The starting design was an antibody Fv modelled against a putative XRE-family plasmid maintenance system antidote protein from Pantoea. It sat across several target helices and neighbouring loops, with both chains making contact.

Target sequence: MLSVTIMKNSGVFMDGRTSPGQFLAYLMAEQDISVELFCRLAGLDNAAVWSLLSDQLPVTQEVADRLGKVFHSPGFWLIRQAMWELKQPAADDLRD

Starting design: VH: EVTLKESGPALVKPTQTLTLTCTFSGFPISPYNLDVGWIRQPPGKALEWLANIYGFDLLSYNPSLKNRLTISKDTSKNQVVLTMTNMDPVDTATYYCARLWGGTMVVWGQGTMVTVSS VL: DIQMTQSPSSLSASVGDRVTITCLASEDISNHLAWYQQKPGKAPKLLIYAADKLLSGVPSRFSGSGSGTDYTLTISSLQPEDFATYYCQQSHNESLTFGGGTKVEIK

Predicted starting complex, target first:
């Protein structure tokens, strides 16, 4: 039930214009999960979670495994990373 | 082209609350790309980070100021609002808003000078 | 939280000189570092992100290097328009901090 609802909302974000970090922030907000709680659930330290949320840490296999413990699956997160890399705006585009 | 503009009072009395608004204009902005930071600079001094708001209201605050700061957004108005309580003459500075990307301030507003005095 | 110690605080150099500015972080920041240029009376502008990635439109005489706690901005051949104050900024965790700035004066 929850997985179906999340997949429907995730479909809105599957065009690659929303980073994995932005989608993680969305899921945490939807489930009312703080950064502190997410660190414990995923087994990630505070700096790693903030780096993910700010798009400074790419979703590797190890990161995807951690994210997939809490939300969706590791494969889901790897696909989101790959899609975002194909459509990722450069910092220059955001400046202009 | 995305631009940012700060607005708010130029003069605030000690103990008053400062409210600053950052207004975006330019190309369509997705609510998922509305990441904004606030930075200040006292005259002749270094830059000091104040607060960030990421999409979906994920917030971070400068720990030395966090009891005085509130940041929020109104996506319907393309605005981010910063509130800072209990203003003091040492808070006299130019206040900037900036669009965030990858942990950096990629686009800055022109800044607004706020003077705190009796 | 994470202190950024920037040096020197000021310097004077001639056109054509190589200028080096350093930032030391109080802990490993994993290349989560940006460099900004600010001219008098103007807002800062981003030059370099992720320690060594040059923003498009920034002159190639600017470069960033370093890792861990030690980071460097280099201007290979100083130009008159490079008179400005330069800041580093870390973004490794939820709290961002700037260095104290380096004022570059052209002789």
């Amino acid at each position: 039930m929850l997985s179906v609802t999340i997949m429907k909302n995730s479909g809105v974000f599957m065009d690659g214009r929303t980073s994995p970090g932005q989608f993680l922030a969305y899921l945490m907000a939807e489930q009312d999960i703080s950064v502190e709680l997410f660190c414990r659930l995923a087994g990630l330290d505070n700096a790693a979670v903030w780096s993910l949320l700010s798009d400074q840490l790419p979703v590797t296999q190890e990161v995807a495994d951690r994210l997939g413990k809490v939300f969706h699956s590791p494969g889901f997160w790897l696909i989101r990373q790959a899609m975002w890399e194909l459509k990722q705006p450069a910092a220059d585009d955001l400046r202009d | 082209e995305v631009t940012l503009k700060e607005s708010g009072p130029a003069l605030v009395k000690p103990t008053q609350t400062l409210t600053l608004t950052c207004t975006f204009s330019g190309f369509p902005i997705s609510p998922y790309n509305l990441d904004v930071g606030w930075i200040r600079q006292p005259p002749g001094k270094a830059l000091e980070w104040l607060a960030n708001i990421y999409g979906f209201d994920l917030l971070s605050y400068n720990p030395s100021l966090k009891n005085r700061l509130t940041i929020s957004k109104d996506t319907s108005k393309n605005q981010v609002v910063l509130t800072m309580t209990n203003m003091d003459p040492v808070d006299t500075a130019t206040y900037y808003c900036a669009r965030l990307w990858g942990g950096t301030m990629v686009v800055w507003g022109q800044g607004t000078m706020v003077t705190v005095s009796s | 939280d994470i202190q950024m110690t920037q040096s020197p605080s000021s310097l004077s150099a001639s056109v054509g000189d190589r200028v080096t500015i350093t930032c030391l972080a109080s802990e490993d920041i994993s290349n989560h570092l940006a460099w900004y240029q600010q001219k008098p009376g103007k807002a800062p502008k981003l030059l370099i992100y992720a320690a060594d990635k040059l923003l498009s439109g920034v002159p190639s005489r600017f470069s960033g290097s370093g890792s861990g706690t030690d980071y460097t901005l280099t201007i290979s051949s100083l130009q008159p328009e490079d008179f400005a104050t330069y800041y580093c900024q870390q973004s490794h965790n939820e709290s961002l901090t700037f260095g104290g700035g380096t004022k570059v004066e052209i002789k």

All structures and binding effects here are computed predictions, not measurements. H: and L: mark the binder's heavy and light chains, each numbered sequentially; residues without a prefix belong to the target.

CDR-H2 lay against Phe13, Ala25, Tyr26, Trp50 and Leu53, while CDR-L1 and CDR-L3 met the stretch from Asn46 to Gln56. CDR-H3 and CDR-L2 held the C-terminal helix around Ala91 and Leu94. Each step was made on, and compared with, the best design so far, called the template.

The first step, L:p.His32Tyr, was a predicted setback. In CDR-L1, L:His32 had rested on Gln56 and hydrogen-bonded to its backbone. The tyrosine variant could not be placed reliably on the target, perhaps because the longer side chain could not reproduce that geometry.

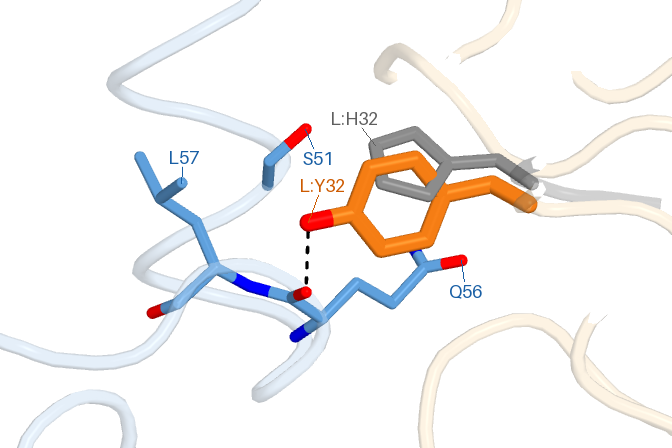
L:p.His32Tyr beside Ser51, Gln56 and Leu57, with the old side chain gray, the new one orange and target residues blue. Dashes in these pictures mark polar contacts in a single prediction; some don't hold up in repeat predictions, and the text doesn't count them.

H:p.Phe56Asp weakened predicted binding. The ring of H:Phe56 in CDR-H2 had lain against Phe13 and Tyr26, and no dependable complex emerged without it. A short, charged side chain was probably a poor partner for this aromatic patch.

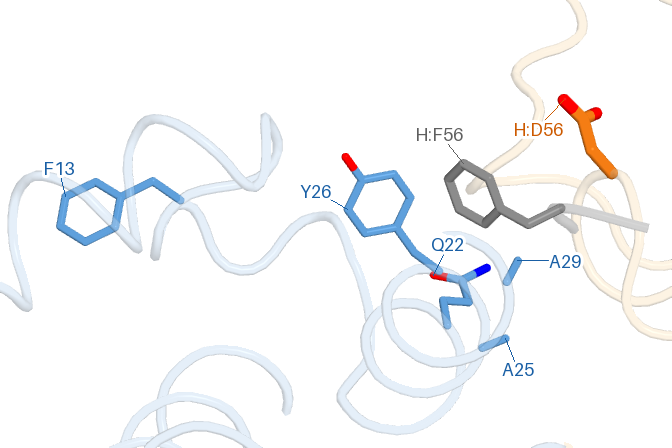
H:p.Phe56Asp with Phe13, Ala25 and Tyr26.

Modelled binding after H:p.Trp101Val was worse than that of the template. H:Trp101 in CDR-H3 had covered Ala91 and Leu94, whereas the variant's placement was uncertain. Valine is also hydrophobic, but likely too small to span both residues.

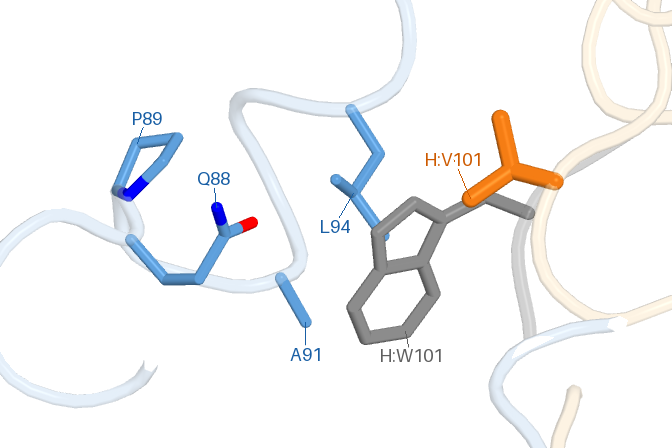
H:p.Trp101Val near Gln88, Pro89, Ala91 and Leu94.

With H:p.Gly102Tyr, binding rose in the model, and the variant became the template. H:Gly102 in CDR-H3 had only grazed Ser54, Asp55 and Gln56. The tyrosine leaned on Asp55 and hydrogen-bonded to Gln88, suggesting that a long side chain with a polar tip suited this spot. Elsewhere, H:Val106 met Leu94, while the light chain lost some contact with Ala91 and Asp92.

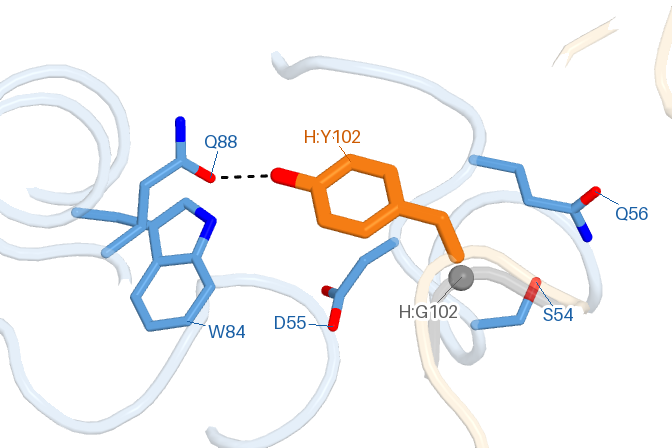
H:p.Gly102Tyr with Asp55, Trp84 and Gln88.

The computed effect of H:p.Gly55Pro was a large reduction in binding. H:Gly55 in CDR-H2 had scarcely reached Ala25, yet the proline variant found no convincing position. So slight a contact does not explain the loss; the loop may need backbone angles that proline forbids.

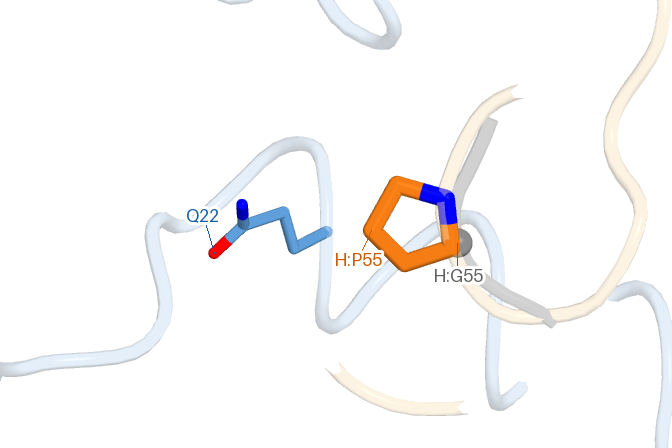
H:p.Gly55Pro near Gln22.

H:p.Gly103Ala amounted to a neutral change in predicted binding and was not kept. Either residue at this CDR-H3 position only skimmed Ser54 and Gln56, so a methyl group apparently fitted without adding anything. Hydrogen bonds appeared from the H:Tyr32 backbone to Gln22 and from L:Glu94 to Trp50, with no net benefit.

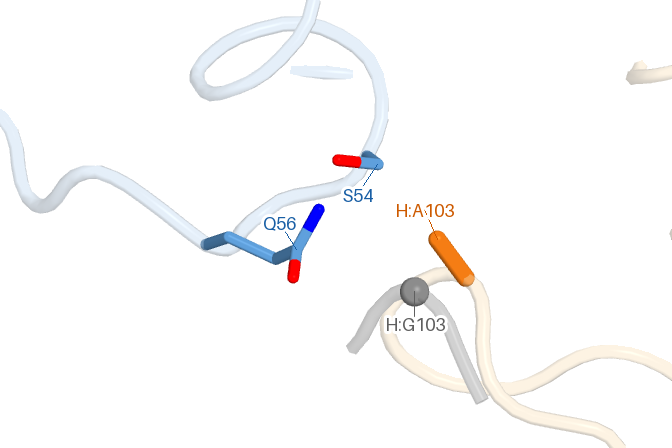
H:p.Gly103Ala beside Ser54 and Gln56.

H:p.Gly55Met greatly weakened modelled binding. The glycine's faint contact with Ala25 gave way to a complex with no trustworthy arrangement. Since flexible methionine fared badly as well as rigid proline, this position probably depended on glycine's small size or backbone freedom.

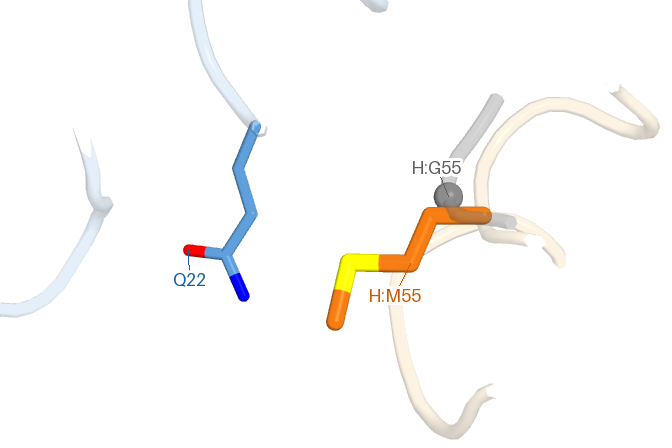
H:p.Gly55Met near Gln22.

Predicted binding after H:p.Arg99Ile was far worse than that of the template. H:Arg99, at the base of CDR-H3, had pressed against Leu94, and the variant could not be positioned with confidence. Isoleucine should suit a leucine neighbour, so the arginine's reach, or a role in shaping the loop, may have mattered more.

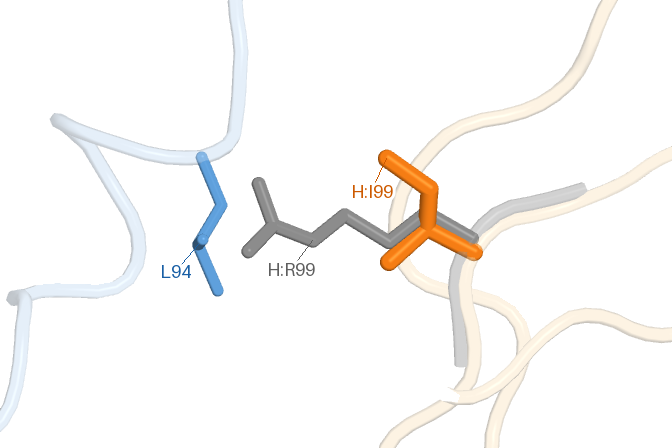
H:p.Arg99Ile beside Leu94, with the variant laid onto the template's pose.

With L:p.Asn93Gly, computed binding rose sharply, and the variant became the template. L:Asn93 in CDR-L3 had sat against Ala47, whereas the glycine only brushed Ala47, Trp50 and Ser51. The H:Tyr32 backbone gained a hydrogen bond to Gln22, and the L:His92 backbone lost one to Ser51. These contacts do not account for so large a gain; glycine may have relieved strain or crowding beside the helix.

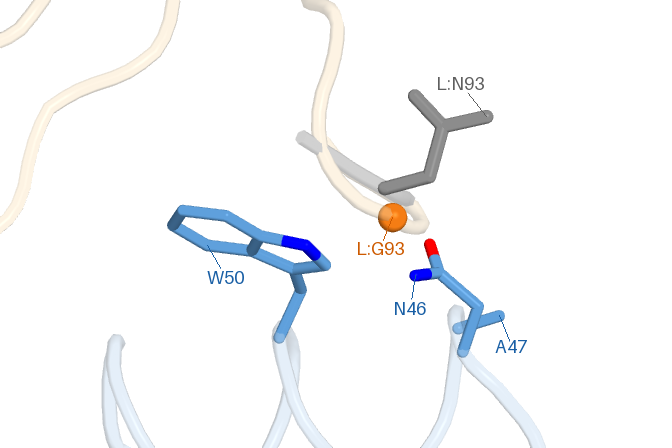
L:p.Asn93Gly with Asn46, Ala47 and Trp50.

The effect of H:p.Gly55Pro, repeated on this template, was a reduction in predicted binding. This time the complex stayed defined, with proline as marginal to Ala25 as glycine had been, but H:Tyr32 came away from Phe13. That again suggested an indirect cost through loop shape.

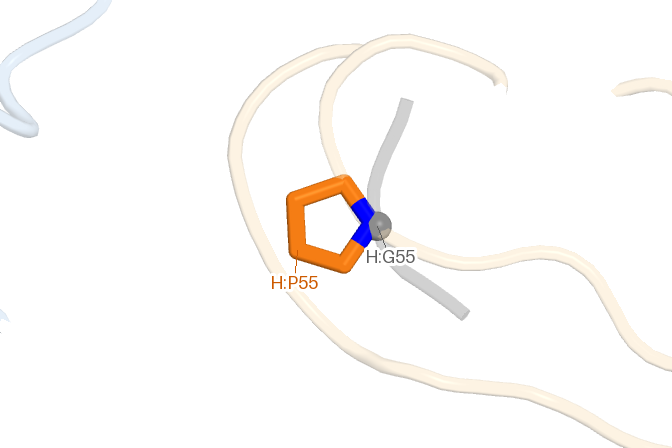
H:p.Gly55Pro, with no target residue close enough to be drawn.

H:p.Leu59Lys + H:p.Tyr102Arg was a predicted improvement, and both substitutions entered the template. In CDR-H2, H:Lys59 stayed at the fringe of Trp50, like the leucine before it. H:Tyr102 had by then contacted Asp55 and hydrogen-bonded to Trp84 and Gln88; H:Arg102 kept only a bond to Gln88. Added positive charge might have complemented acidic residues such as Asp55, but no salt bridge appeared, and neither substitution was tested alone.

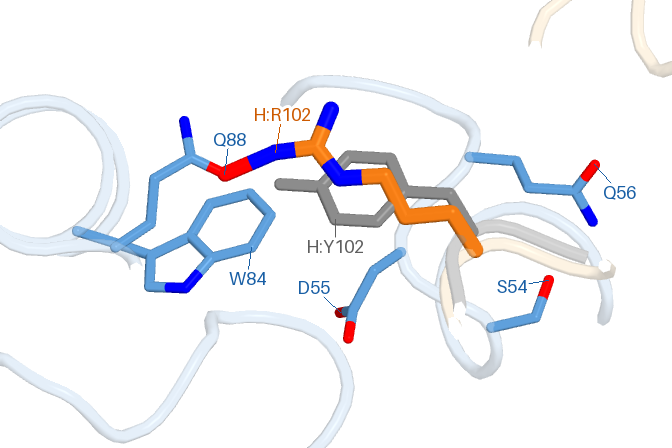
H:p.Tyr102Arg with Asp55, Trp84 and Gln88.

H:p.Trp101Ile + H:p.Arg102Gln weakened computed binding. H:Ile101 kept Leu94 but lost Ala91, and H:Gln102 rested on Asp55 without bonding to Gln88. The binder also shifted: H:Phe56 left Ala25 and Tyr26, and H:Arg99 left Leu94, while new contacts formed with Gln22, Tyr26 and Ser54. The loss could not be assigned to either substitution, though it agreed with the earlier cost of shrinking H:Trp101.

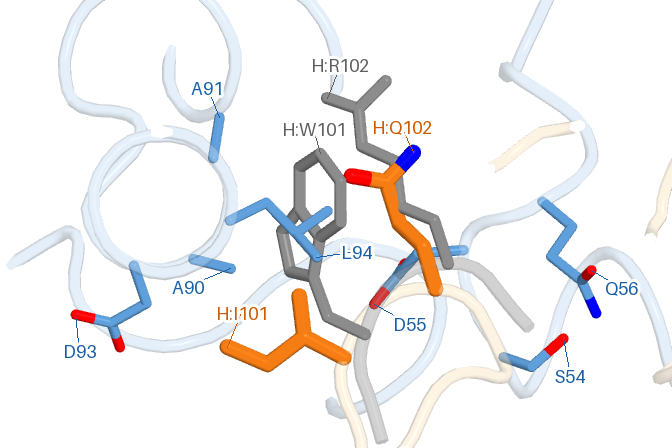
H:p.Trp101Ile + H:p.Arg102Gln with Asp55, Gln56, Ala91 and Leu94.

Modelled binding after L:p.His32Lys was on par with that of the template, which stayed unchanged. Lysine still lay along Gln56 but hydrogen-bonded to Ser51 instead of the Gln56 backbone. Its flexibility may have allowed an even trade that the bulky tyrosine ring could not make.

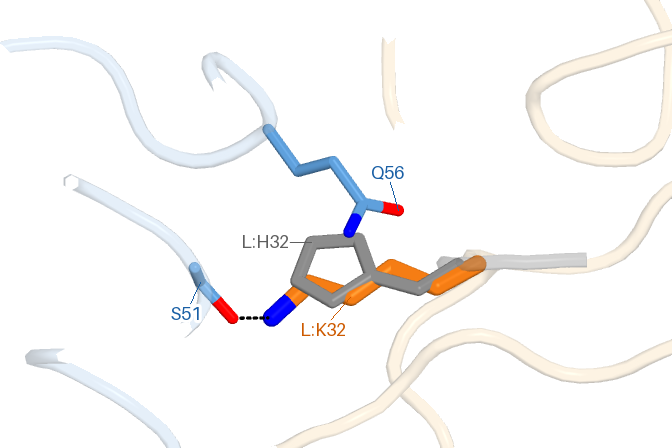
L:p.His32Lys beside Ser51 and Gln56.

With H:p.Tyr54Arg, binding held steady in the model, and the tyrosine was retained. H:Tyr54 in CDR-H2 had leaned on Trp50, while the arginine settled against Ser54. One contact seemed to compensate for the other, with other binder residues still covering Trp50.

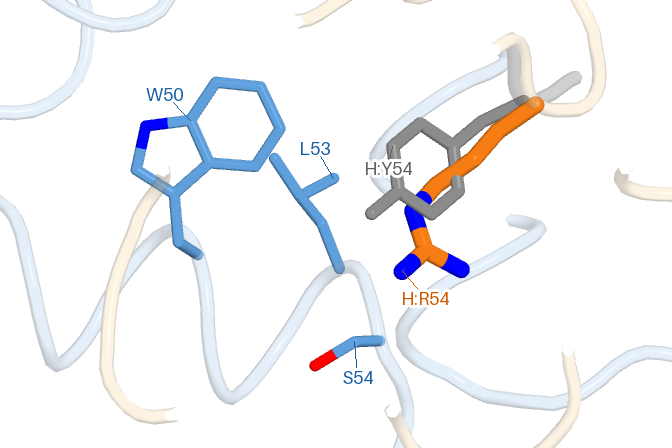
H:p.Tyr54Arg with Trp50, Leu53 and Ser54.

The predicted effect of H:p.Tyr32Asp was neutral, and it was not carried forward. H:Tyr32 in CDR-H1 had lain against Phe13, whereas the aspartate made only glancing contact with Val12 and Gln22. This ring contact with a target loop apparently contributed little.

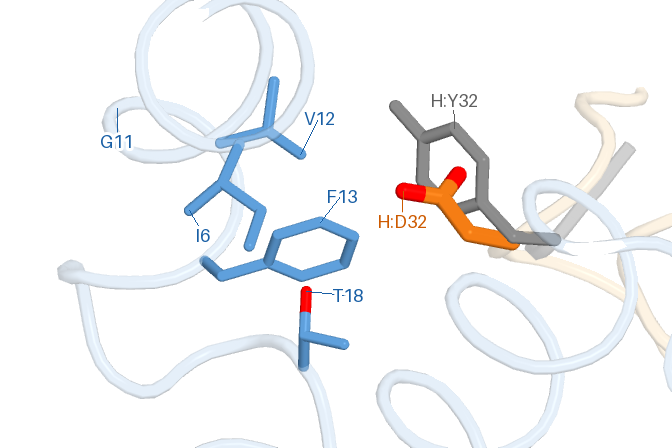
H:p.Tyr32Asp near Val12, Phe13 and Thr18.

The best design overall carried H:p.Leu59Lys + H:p.Gly102Arg + L:p.Asn93Gly. Its predicted binding was far better than that of the starting design, and its interface was modelled with confidence.

Final design: VH: EVTLKESGPALVKPTQTLTLTCTFSGFPISPYNLDVGWIRQPPGKALEWLANIYGFDLKSYNPSLKNRLTISKDTSKNQVVLTMTNMDPVDTATYYCARLWRGTMVVWGQGTMVTVSS VL: DIQMTQSPSSLSASVGDRVTITCLASEDISNHLAWYQQKPGKAPKLLIYAADKLLSGVPSRFSGSGSGTDYTLTISSLQPEDFATYYCQQSHGESLTFGGGTKVEIK

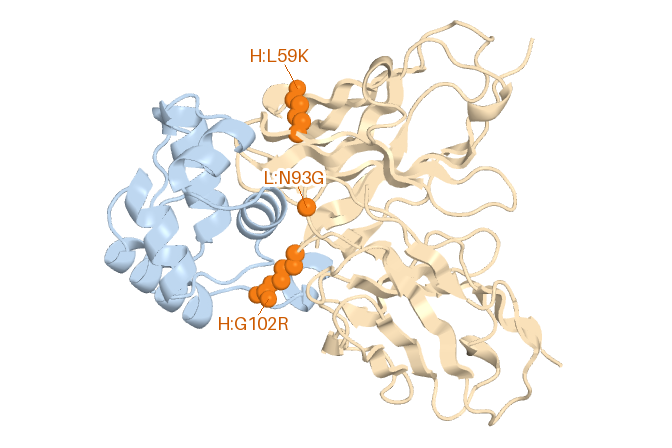
The whole final complex, with the target pale blue, the binder pale orange and side chains that differ from the start as orange spheres.

For this target, the predictions favored a binder holding two hydrophobic patches: an aromatic ring at H:Phe56 against Ala25 and Tyr26, and the broad H:Trp101 with the long H:Arg99 on the helix bearing Ala91 and Leu94. They also favored a long, polar-tipped side chain reaching Gln88, best as H:Arg102 together with H:Lys59, and a hydrogen-bonding L:His32 or L:Lys32 beside Gln56. Glycine was preferred at H:Gly55 and L:Gly93, although neither made much contact. H:Tyr32, H:Tyr54 and H:Gly103 each tolerated the one alternative tried. The models argued against replacing H:Gly55, shortening H:Arg99 or H:Trp101, putting an acid in place of H:Phe56, or exchanging L:His32 for tyrosine.